Designing an antibody against a bacterial UPF0235 protein

The target is A2X81_18265, a small bacterial protein of the UPF0235 family. Its binding site consists mostly of strands and loops, and is rich in lysine and arginine.

Target sequence: MPPYLTTLADGAVLLHMYVQPKASKSRIVGLYDGCLKLAVAAPPVDGKANEEVVRFLSRLLGIPGRNIALHSGAQSKRKKIRIEAACDDVLDKIEKILASVSS

Starting antibody Fv: VH: QVQLVQSGAEVKKPGASVKVSCKASGYTFTDHYMEWVRQAPRQGLEWMGEIDPYDGETRLNQKFKDRVTMTRDTSTSTVYMELSSLRSEDTAVYYCARENYTGALDYWGQGTLVTVSS VL: DIVMTQTPLSLSVTPGQPASISCRSSQSLSDDDGYAELYWYLHKPGQPPQLLIYEVSKRASGVPDRFSGSGSGTDFTLKISRVEAEDVGVYYCMQNTKFPITFGGGTKVEIK

Here is the predicted structure of the unmutated complex.
């Protein structure tokens, strides 16, 4: 398991993210200090950055938004995102994205 | 209003342990990571680690990894830092500090003096 | 670990005169967008440290406009346009770009 993914006791996946708000567009930047770094096109106020994280991941991973939620770090750049999906499926999708970013 | 209140000063002998508490109020306890920072006499500030109060997960400075344990109790909105195998160089003021969304440590506890002497 | 080096180690300032404190990091703190996780704190005697500046140049709530931060990459500066008696203490820079979080060694500001 890479450092940015862990499994929870109930079988959900926990994604460790570093979130940079106020970007011009939302995108995966790469790996950052054991986290998946995401730039988000949202201000860091009134939960807007958190909402954009969920929306972007839902579209990126093809996982319904109801299955993606903020686990912790609501008031931090380092956030943990709960994903109710198969671990191998999430892992495979993220690794493909990271390969395309790092190249 | 945000407030972090720490436990009182402690005097310890080398080889003992100390557990410092930090009680938070005035905000949603589980929304903000909590940092621990110390300052030895005539020294600068040194980060010891952080705890996610939601799930208790920690990130520790490798310098202290084998000797420091950080825990929390969500029912009392309190974080704890325990430092074991104390040495004289561990004499310091220990601070808890709240991290905000900018990555700043925006509110600090009053500090806890821990004195380690034989 | 990112090493933060502050200069000078101390300043003795006549009230009303400017002060300037330098902080240099051992590696760049700035990303491609110029964003940097660089912070300044003031540690007054008998009080906990207090946040002055976040994200290089942004003043924390309640911090007077005589305090200003600037810089990028590895070189950052805190300026006090007119030092007042309440500005006495030790100033620290901090980075939160990469764990471990690290502080500069401090700059003591005194009134002469």
């Amino acid at each position: 398991m890479p450092p940015y993914l862990t499994t929870l006791a109930d079988g959900a996946v926990l994604l460790h993210m570093y979130v940079q708000p106020k970007a011009s567009k939302s995108r995966i930047v790469g790996l950052y200090d054991g986290c998946l770094k995401l730039a988000v096109a949202a201000p860091p106020v009134d939960g807007k950055a958190n909402e954009e994280v969920v929306r972007f991941l839902s579209r990126l991973l093809g996982i319904p938004g109801r299955n993606i939620a903020l686990h912790s770090g609501a008031q931090s750049k380092r956030k943990k995102i709960r994903i109710e999906a198969a671990c191998d499926d999430v892992l495979d999708k993220i690794e493909k994205i990271l390969a395309s970013v790092s190249s | 209003q945000v407030q972090l209140v720490q436990s009182g000063a402690e005097v310890k002998k080398p080889g003992a342990s100390v557990k410092v508490s930090c009680k938070a109020s005035g905000y949603t306890f589980t929304d903000h990571y909590m940092e621990w920072v110390r300052q030895a006499p005539r020294q600068g500030l040194e980060w010891m680690g952080e705890i996610d109060p939601y799930d208790g997960e920690t990130r520790l400075n490798q310098k202290f990894k084998d000797r420091v344990t950080m825990t929390r109790d969500t029912s009392t909105s309190t974080v704890y830092m325990e430092l074991s195998s104390l040495r004289s160089e561990d004499t310091a003021v220990y601070y808890c500090a709240r991290e905000n969304y900018t990555g700043a440590l925006d509110y600090w506890g009053q500090g806890t003096l821990v004195t380690v002497s034989s | 670990d990112i090493v933060m080096t502050q200069t000078p180690l101390s300043l003795s300032v006549t009230p009303g005169q400017p002060a300037s404190i330098s902080c240099r990091s051992s590696q760049s703190l700035s990303d491609d967008d110029g964003y940097a996780e660089l912070y300044w704190y003031l540690h007054k005697p008998g009080q906990p440290p207090q946040l002055l500046i976040y994200e290089v140049s942004k003043r924390a709530s309640g911090v007077p406009d005589r305090f200003s931060g600037s810089g990028s990459g590895t070189d950052f500066t805190l300026k006090i346009s007119r030092v007042e008696a309440e500005d006495v203490g030790v100033y620290y820079c901090m980075q939160n770009t990469k764990f471990p979080i690290t502080f500069g060694g401090g700059t003591k500001v005194e009134i002469k």

All structures and binding effects here, however plausible, are computed predictions and not measurements. Antibody residues carry H: for the heavy chain or L: for the light chain, numbered sequentially along each, while target residues have no prefix.

In the starting model, H:Asp52, H:Asp55 and H:Glu57 gather around Lys80. H:Glu50 and H:Glu99 pair with Arg78, and L:Glu37 and L:Glu55 with Lys77. Each design is made from the running best, initially this antibody, and compared with it.

Design 1. L:Tyr35Asp, in CDR-L1, is predicted to bind far better. The tyrosine rests against Gln20 and hydrogen bonds to Lys77, whereas the aspartate only grazes Gln20. Losing contacts does not explain the gain, though a small acidic side chain may suit this positively charged neighbourhood better than a bulky ring. The edit is carried forward.

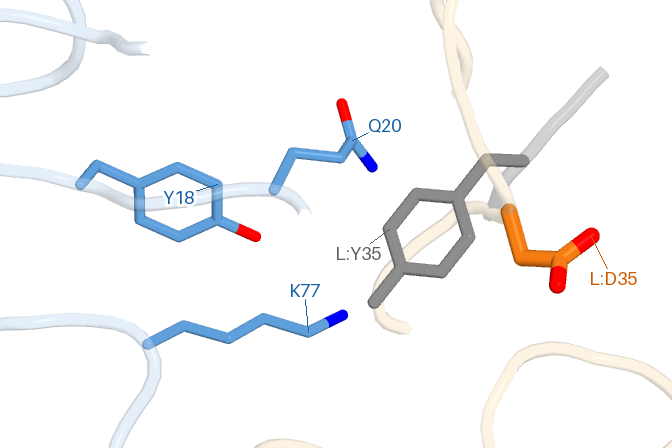
L:Tyr35Asp, with the old side chain in gray, the new one in orange, and target residues Tyr18, Gln20 and Lys77 in blue. Only one of the repeated predictions is pictured each time, with dashes for its possible hydrogen bonds; some don't hold up in repeat predictions, and the text doesn't count them.

Design 2. With H:Tyr101Met in CDR-H3 and L:Pro100Thr in CDR-L3, predicted binding is reduced. Methionine keeps the backbone hydrogen bond with Gln75 but leans on that residue instead of Pro44. The threonine brushes Asp33, where proline has no lasting contact, and L:Thr97 loses its backbone hydrogen bond to Tyr32. Either edit could be responsible, and neither is kept.

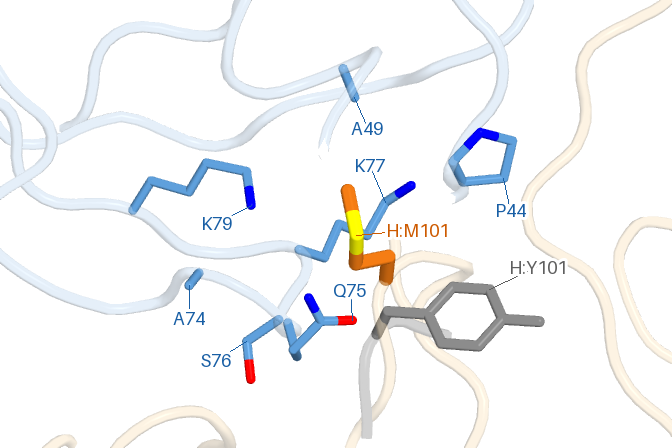
H:Tyr101Met beside target Pro44, Gln75 and Ser76.

Design 3. Combining H:Asp31Thr in CDR-H1 with L:Phe99Arg in CDR-L3 reduces predicted binding. Both positions keep their backbone hydrogen bonds, but the threonine gives up contact with Ala74, and the arginine brings a positive charge close to Arg78. Elsewhere, H:Arg59 gains a salt bridge with Asp33 and H:Glu99 loses its bond to Ser76. Repulsion is a plausible cost, although the edits are not tested separately. Both are dropped.

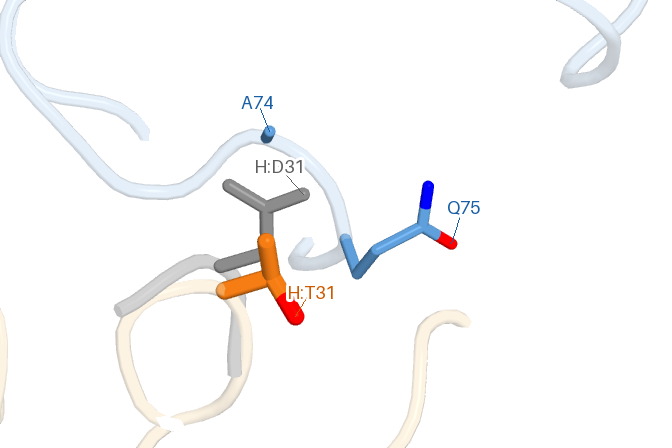
H:Asp31Thr with target Ala74 and Gln75.

Design 4. H:Glu57Trp, in CDR-H2, is predicted to bind far worse and is discarded. The glutamate forms a salt bridge with Lys80, which a neutral indole cannot replace. The model cannot place this antibody reliably, so the new contacts are unknown.

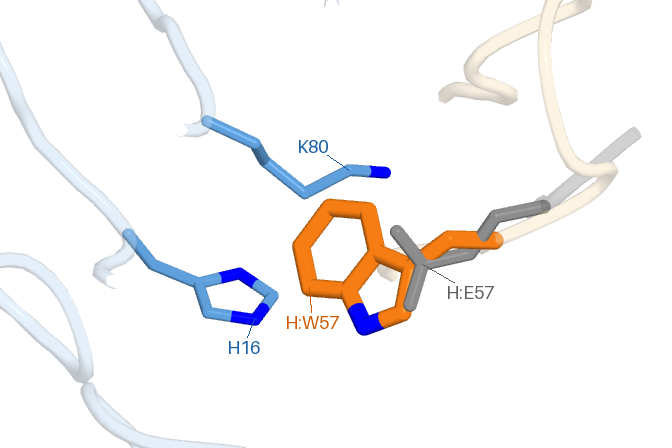
H:Glu57Trp with target His16 and Lys80.

Design 5. After L:Phe99Ile, predicted binding is essentially unchanged. Isoleucine preserves the backbone hydrogen bond to Asp33 but loses the ring's contact with Arg78. H:Arg59 now lies against Arg78, despite their like charges, and forms a salt bridge with Asp33. These shifts may roughly cancel, and the running best stays as it is.

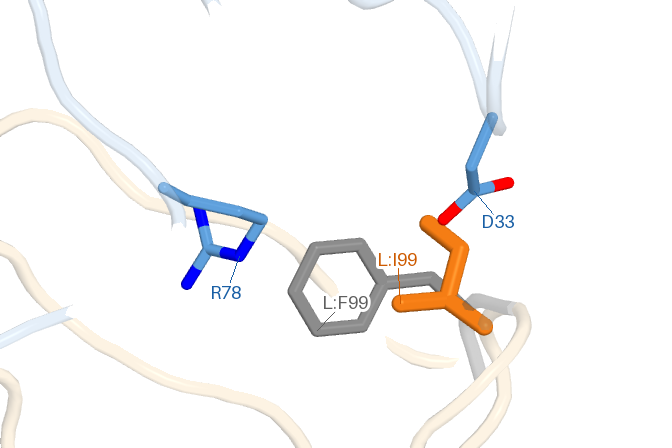
L:Phe99Ile near target Asp33 and Arg78.

Design 6. H:Tyr101Met on its own is predicted to bind worse. Methionine touches Pro44, Gln75 and Ser76 and retains the backbone bond. The light chain gains contacts with Lys77 and Tyr18, but H:Glu50 loses its salt bridge with Arg78 and L:Glu37 its hydrogen bond to Tyr18. Those polar losses may outweigh the gains, and the tyrosine stays.

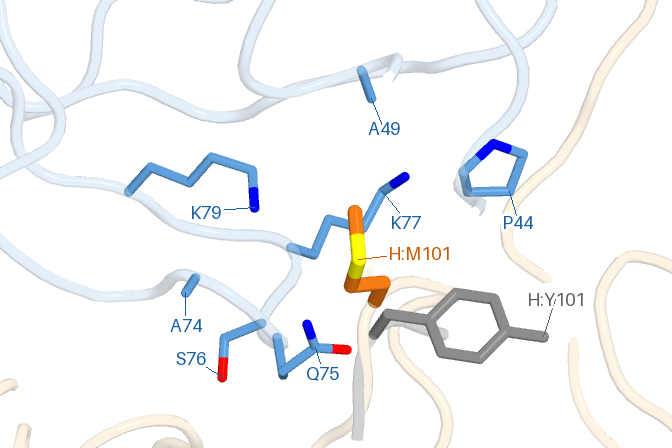
H:Tyr101Met among target Pro44, Gln75, Ser76 and Lys77.

Design 7. With H:Tyr54Lys in CDR-H2 and H:Tyr101Lys in CDR-H3, predicted binding is improved. H:Lys54 still touches Ser72 and replaces ring packing against His71 with a hydrogen bond to its backbone. H:Lys101 leaves Pro44, keeps the Gln75 backbone bond and forms a salt bridge with Asp46. Each lysine finds a polar partner, which may be why added positive charge is tolerated on this basic site. Both are carried forward, their separate contributions unknown.

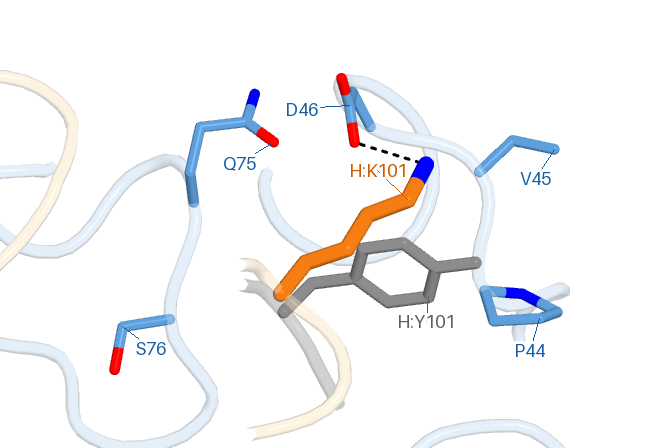
H:Tyr101Lys with target Pro44, Asp46 and Gln75.

Design 8. L:Lys98Tyr, in CDR-L3, greatly reduces predicted binding. The lysine sits against Asp33, while the tyrosine makes only glancing contact with Tyr32 and Asp33. H:Lys101 also loses its salt bridge with Asp46, and H:Arg59 replaces L:Phe99 against Arg78 while pairing with Asp33. The cost may combine these wider shifts with the removal of a positive charge beside an acid. The lysine is retained.

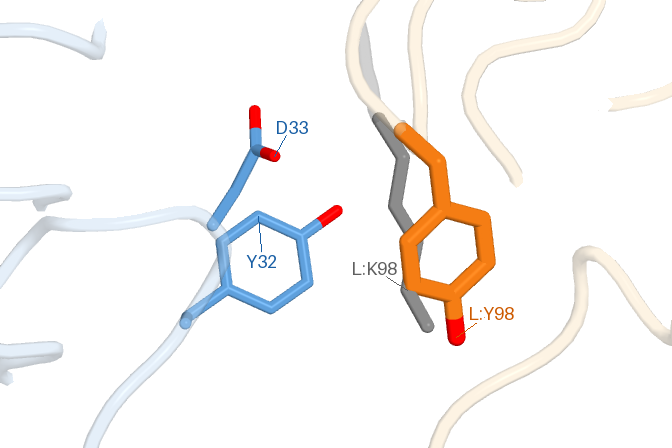
L:Lys98Tyr beside target Tyr32 and Asp33.

Design 9. The pair H:Lys101Met and L:Phe99Ile is predicted to bind worse. Methionine exchanges the Asp46 salt bridge for packing against Pro44 and Ser76. Isoleucine loses both the backbone bond to Asp33 and the contact with Arg78, which H:Arg59 takes up. Giving up two polar links is a likely cause, and the pair is set aside.

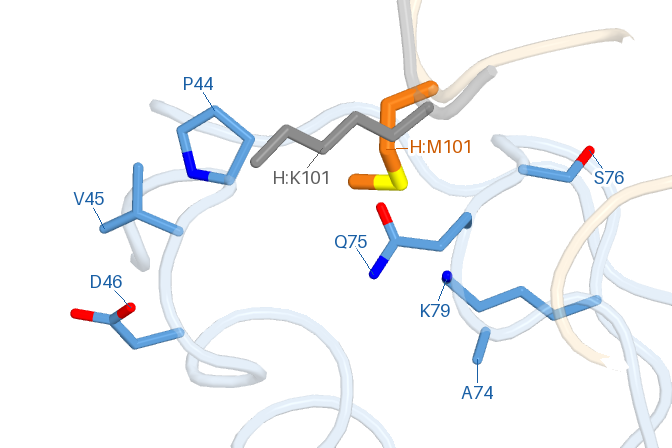
H:Lys101Met with target Pro44, Asp46, Gln75 and Ser76.

Design 10. When H:Glu57Trp is joined by H:Glu99Asp in CDR-H3, predicted binding is sharply reduced. In the running best, H:Glu57 pairs with Lys80, and H:Glu99 with Arg78 and Ser76. No dependable structure emerges for the edited antibody, so disruption of these links is only an inference. Neither edit is adopted.

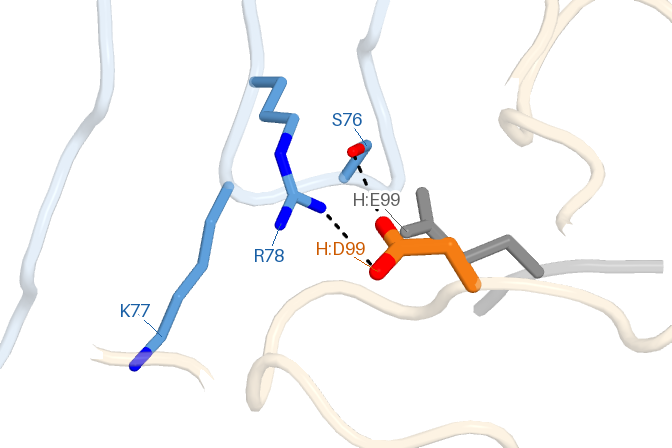
H:Glu99Asp with target Ser76, Lys77 and Arg78.

Design 11. H:Glu57Trp alone, on the present running best, is predicted to bind worse. The tryptophan settles against His16 and L:Phe99 gains contact with Asp33, but this position's salt bridge with Lys80 is gone. The added packing seems a poor exchange for the charge pair, and glutamate remains.

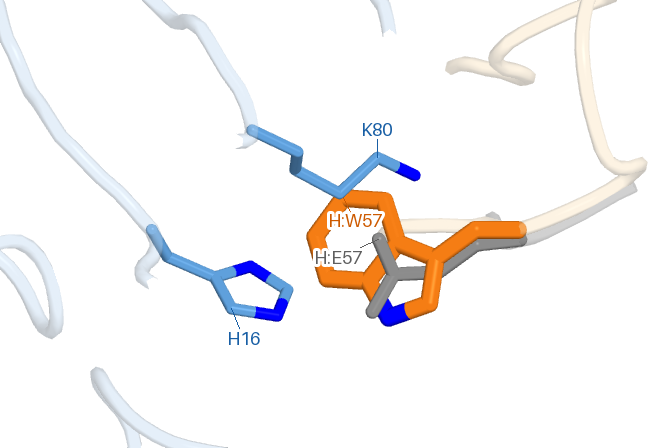
H:Glu57Trp near target His16 and Lys80.

Design 12. H:Lys101Met together with L:Phe99Thr improves predicted binding. Methionine loses the salt bridge but lies against Pro44, Asp46 and Gln75. Threonine cedes Arg78 to H:Arg59, keeps the backbone bond to Asp33 and adds a second hydrogen bond to that residue. Design 9 differs only in having isoleucine here, which suggests that the hydroxyl makes the difference. Both edits enter the running best.

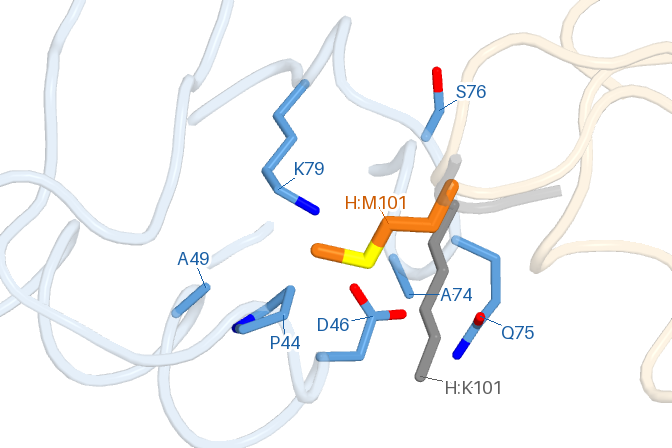
H:Lys101Met beside target Pro44, Asp46 and Gln75.

Design 13. With L:Thr99Ile and L:Pro100Thr, predicted binding is reduced. Isoleucine holds the backbone bond to Asp33 but cannot make the side-chain one, and L:Thr100, like the proline, finds no stable partner. The missing hydroxyl is a likely cost, though removing proline could also loosen the loop. Both edits are dropped.

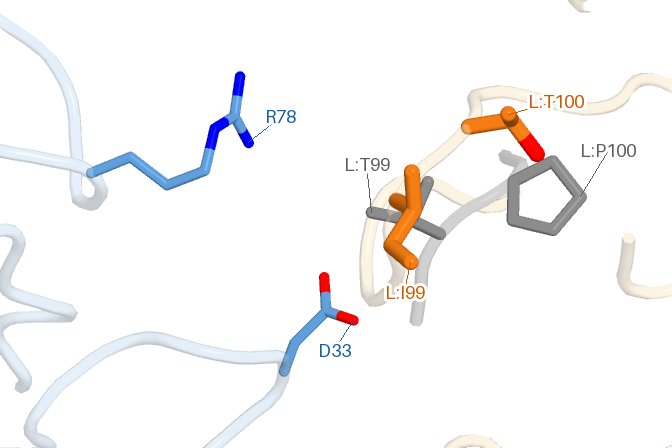
L:Thr99Ile and L:Pro100Thr with target Asp33 and Arg78.

Design 14. L:Gly34Asp, in CDR-L1, leaves predicted binding about the same. Glycine scarcely reaches Gln20, while aspartate rests against it and forms a salt bridge with Lys37. The contacts do not explain why this brings no gain, and the edit is not kept.

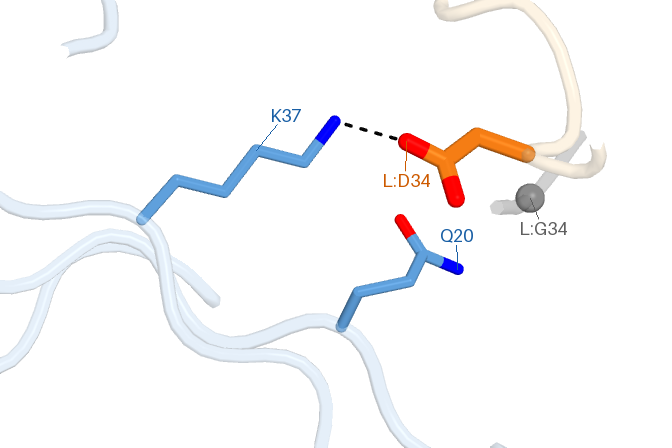
L:Gly34Asp near target Gln20 and Lys37.

Design 15. The combination of H:Glu99Asp and L:Thr99Ile is predicted to bind worse. The shorter acid still bonds to Ser76, but isoleucine again forfeits the side-chain bond to Asp33. Other contacts reshuffle: H:Glu50 pairs with Arg78 and two bonds to the target backbone appear, while H:Tyr33 and L:Glu37 lose hydrogen bonds to Arg78 and Tyr18, respectively. The cost cannot be assigned to one edit, and neither is retained.

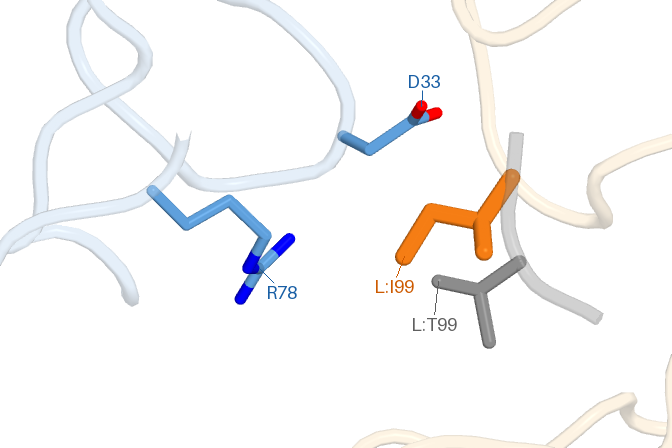
L:Thr99Ile beside target Asp33 and Arg78.

Design 16. Applied to the current running best, H:Glu57Trp and H:Glu99Asp reduce predicted binding. Aspartate maintains the Ser76 hydrogen bond, while tryptophan abandons Lys80 for His16. The lost salt bridge is the likelier cause, given how this tryptophan fares alone. Both edits are discarded.

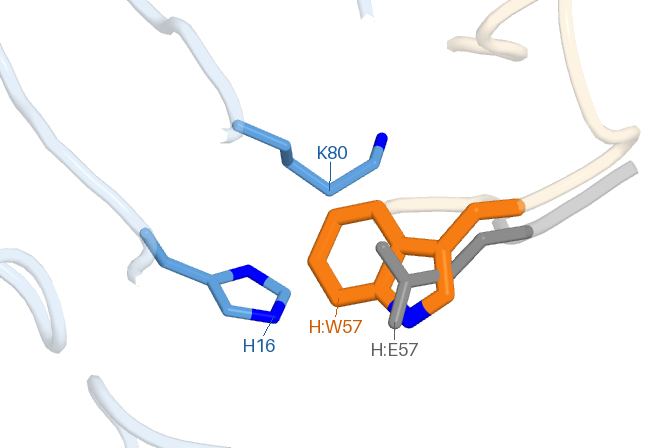
H:Glu57Trp alongside target His16 and Lys80.

The overall best is design 12, which carries L:Tyr35Asp, L:Phe99Thr, H:Tyr54Lys and H:Tyr101Met relative to the start. It is predicted to bind far better than the starting antibody, and its interface is modelled with confidence.

Final sequence: VH: QVQLVQSGAEVKKPGASVKVSCKASGYTFTDHYMEWVRQAPRQGLEWMGEIDPKDGETRLNQKFKDRVTMTRDTSTSTVYMELSSLRSEDTAVYYCARENMTGALDYWGQGTLVTVSS VL: DIVMTQTPLSLSVTPGQPASISCRSSQSLSDDDGDAELYWYLHKPGQPPQLLIYEVSKRASGVPDRFSGSGSGTDFTLKISRVEAEDVGVYYCMQNTKTPITFGGGTKVEIK

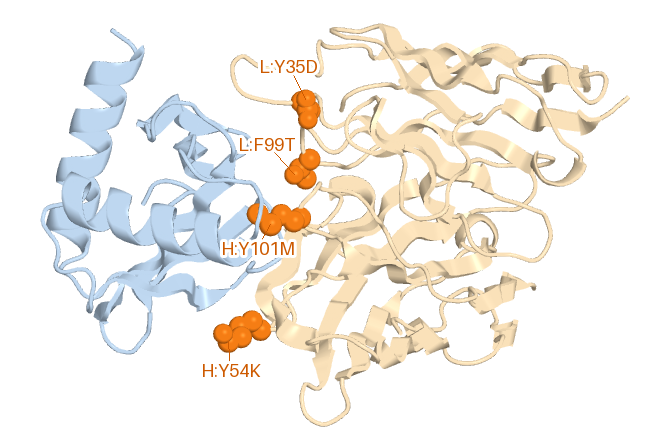
The final complex, with the target in pale blue, the antibody in pale orange and the side chains that differ from the start as orange spheres.

Against this target, the predictions favor acids facing the basic residues: H:Asp52, H:Asp55 and H:Glu57 around Lys80, L:Glu37 and L:Glu55 at Lys77, L:Asp31 at Lys37, and L:Asp33 at Arg27. Aspartate is strongly preferred to tyrosine at L:35, although another acid at L:34 adds no clear benefit. Along the target's loop, H:Tyr33 lies against Gly73 and Ser76, and the backbones of H:31 and H:101 hold Gln75.

Near target Asp33, the models favor lysine at L:98 and a small hydrogen bond donor, threonine, at L:99. Lysine at H:54 and lysine or methionine at H:101 appear in improved designs, but only as parts of paired edits, and methionine alone does worse than tyrosine. The predictions argue against tryptophan at H:57, tyrosine at L:98 and, more tentatively, arginine at L:99 beside Arg78.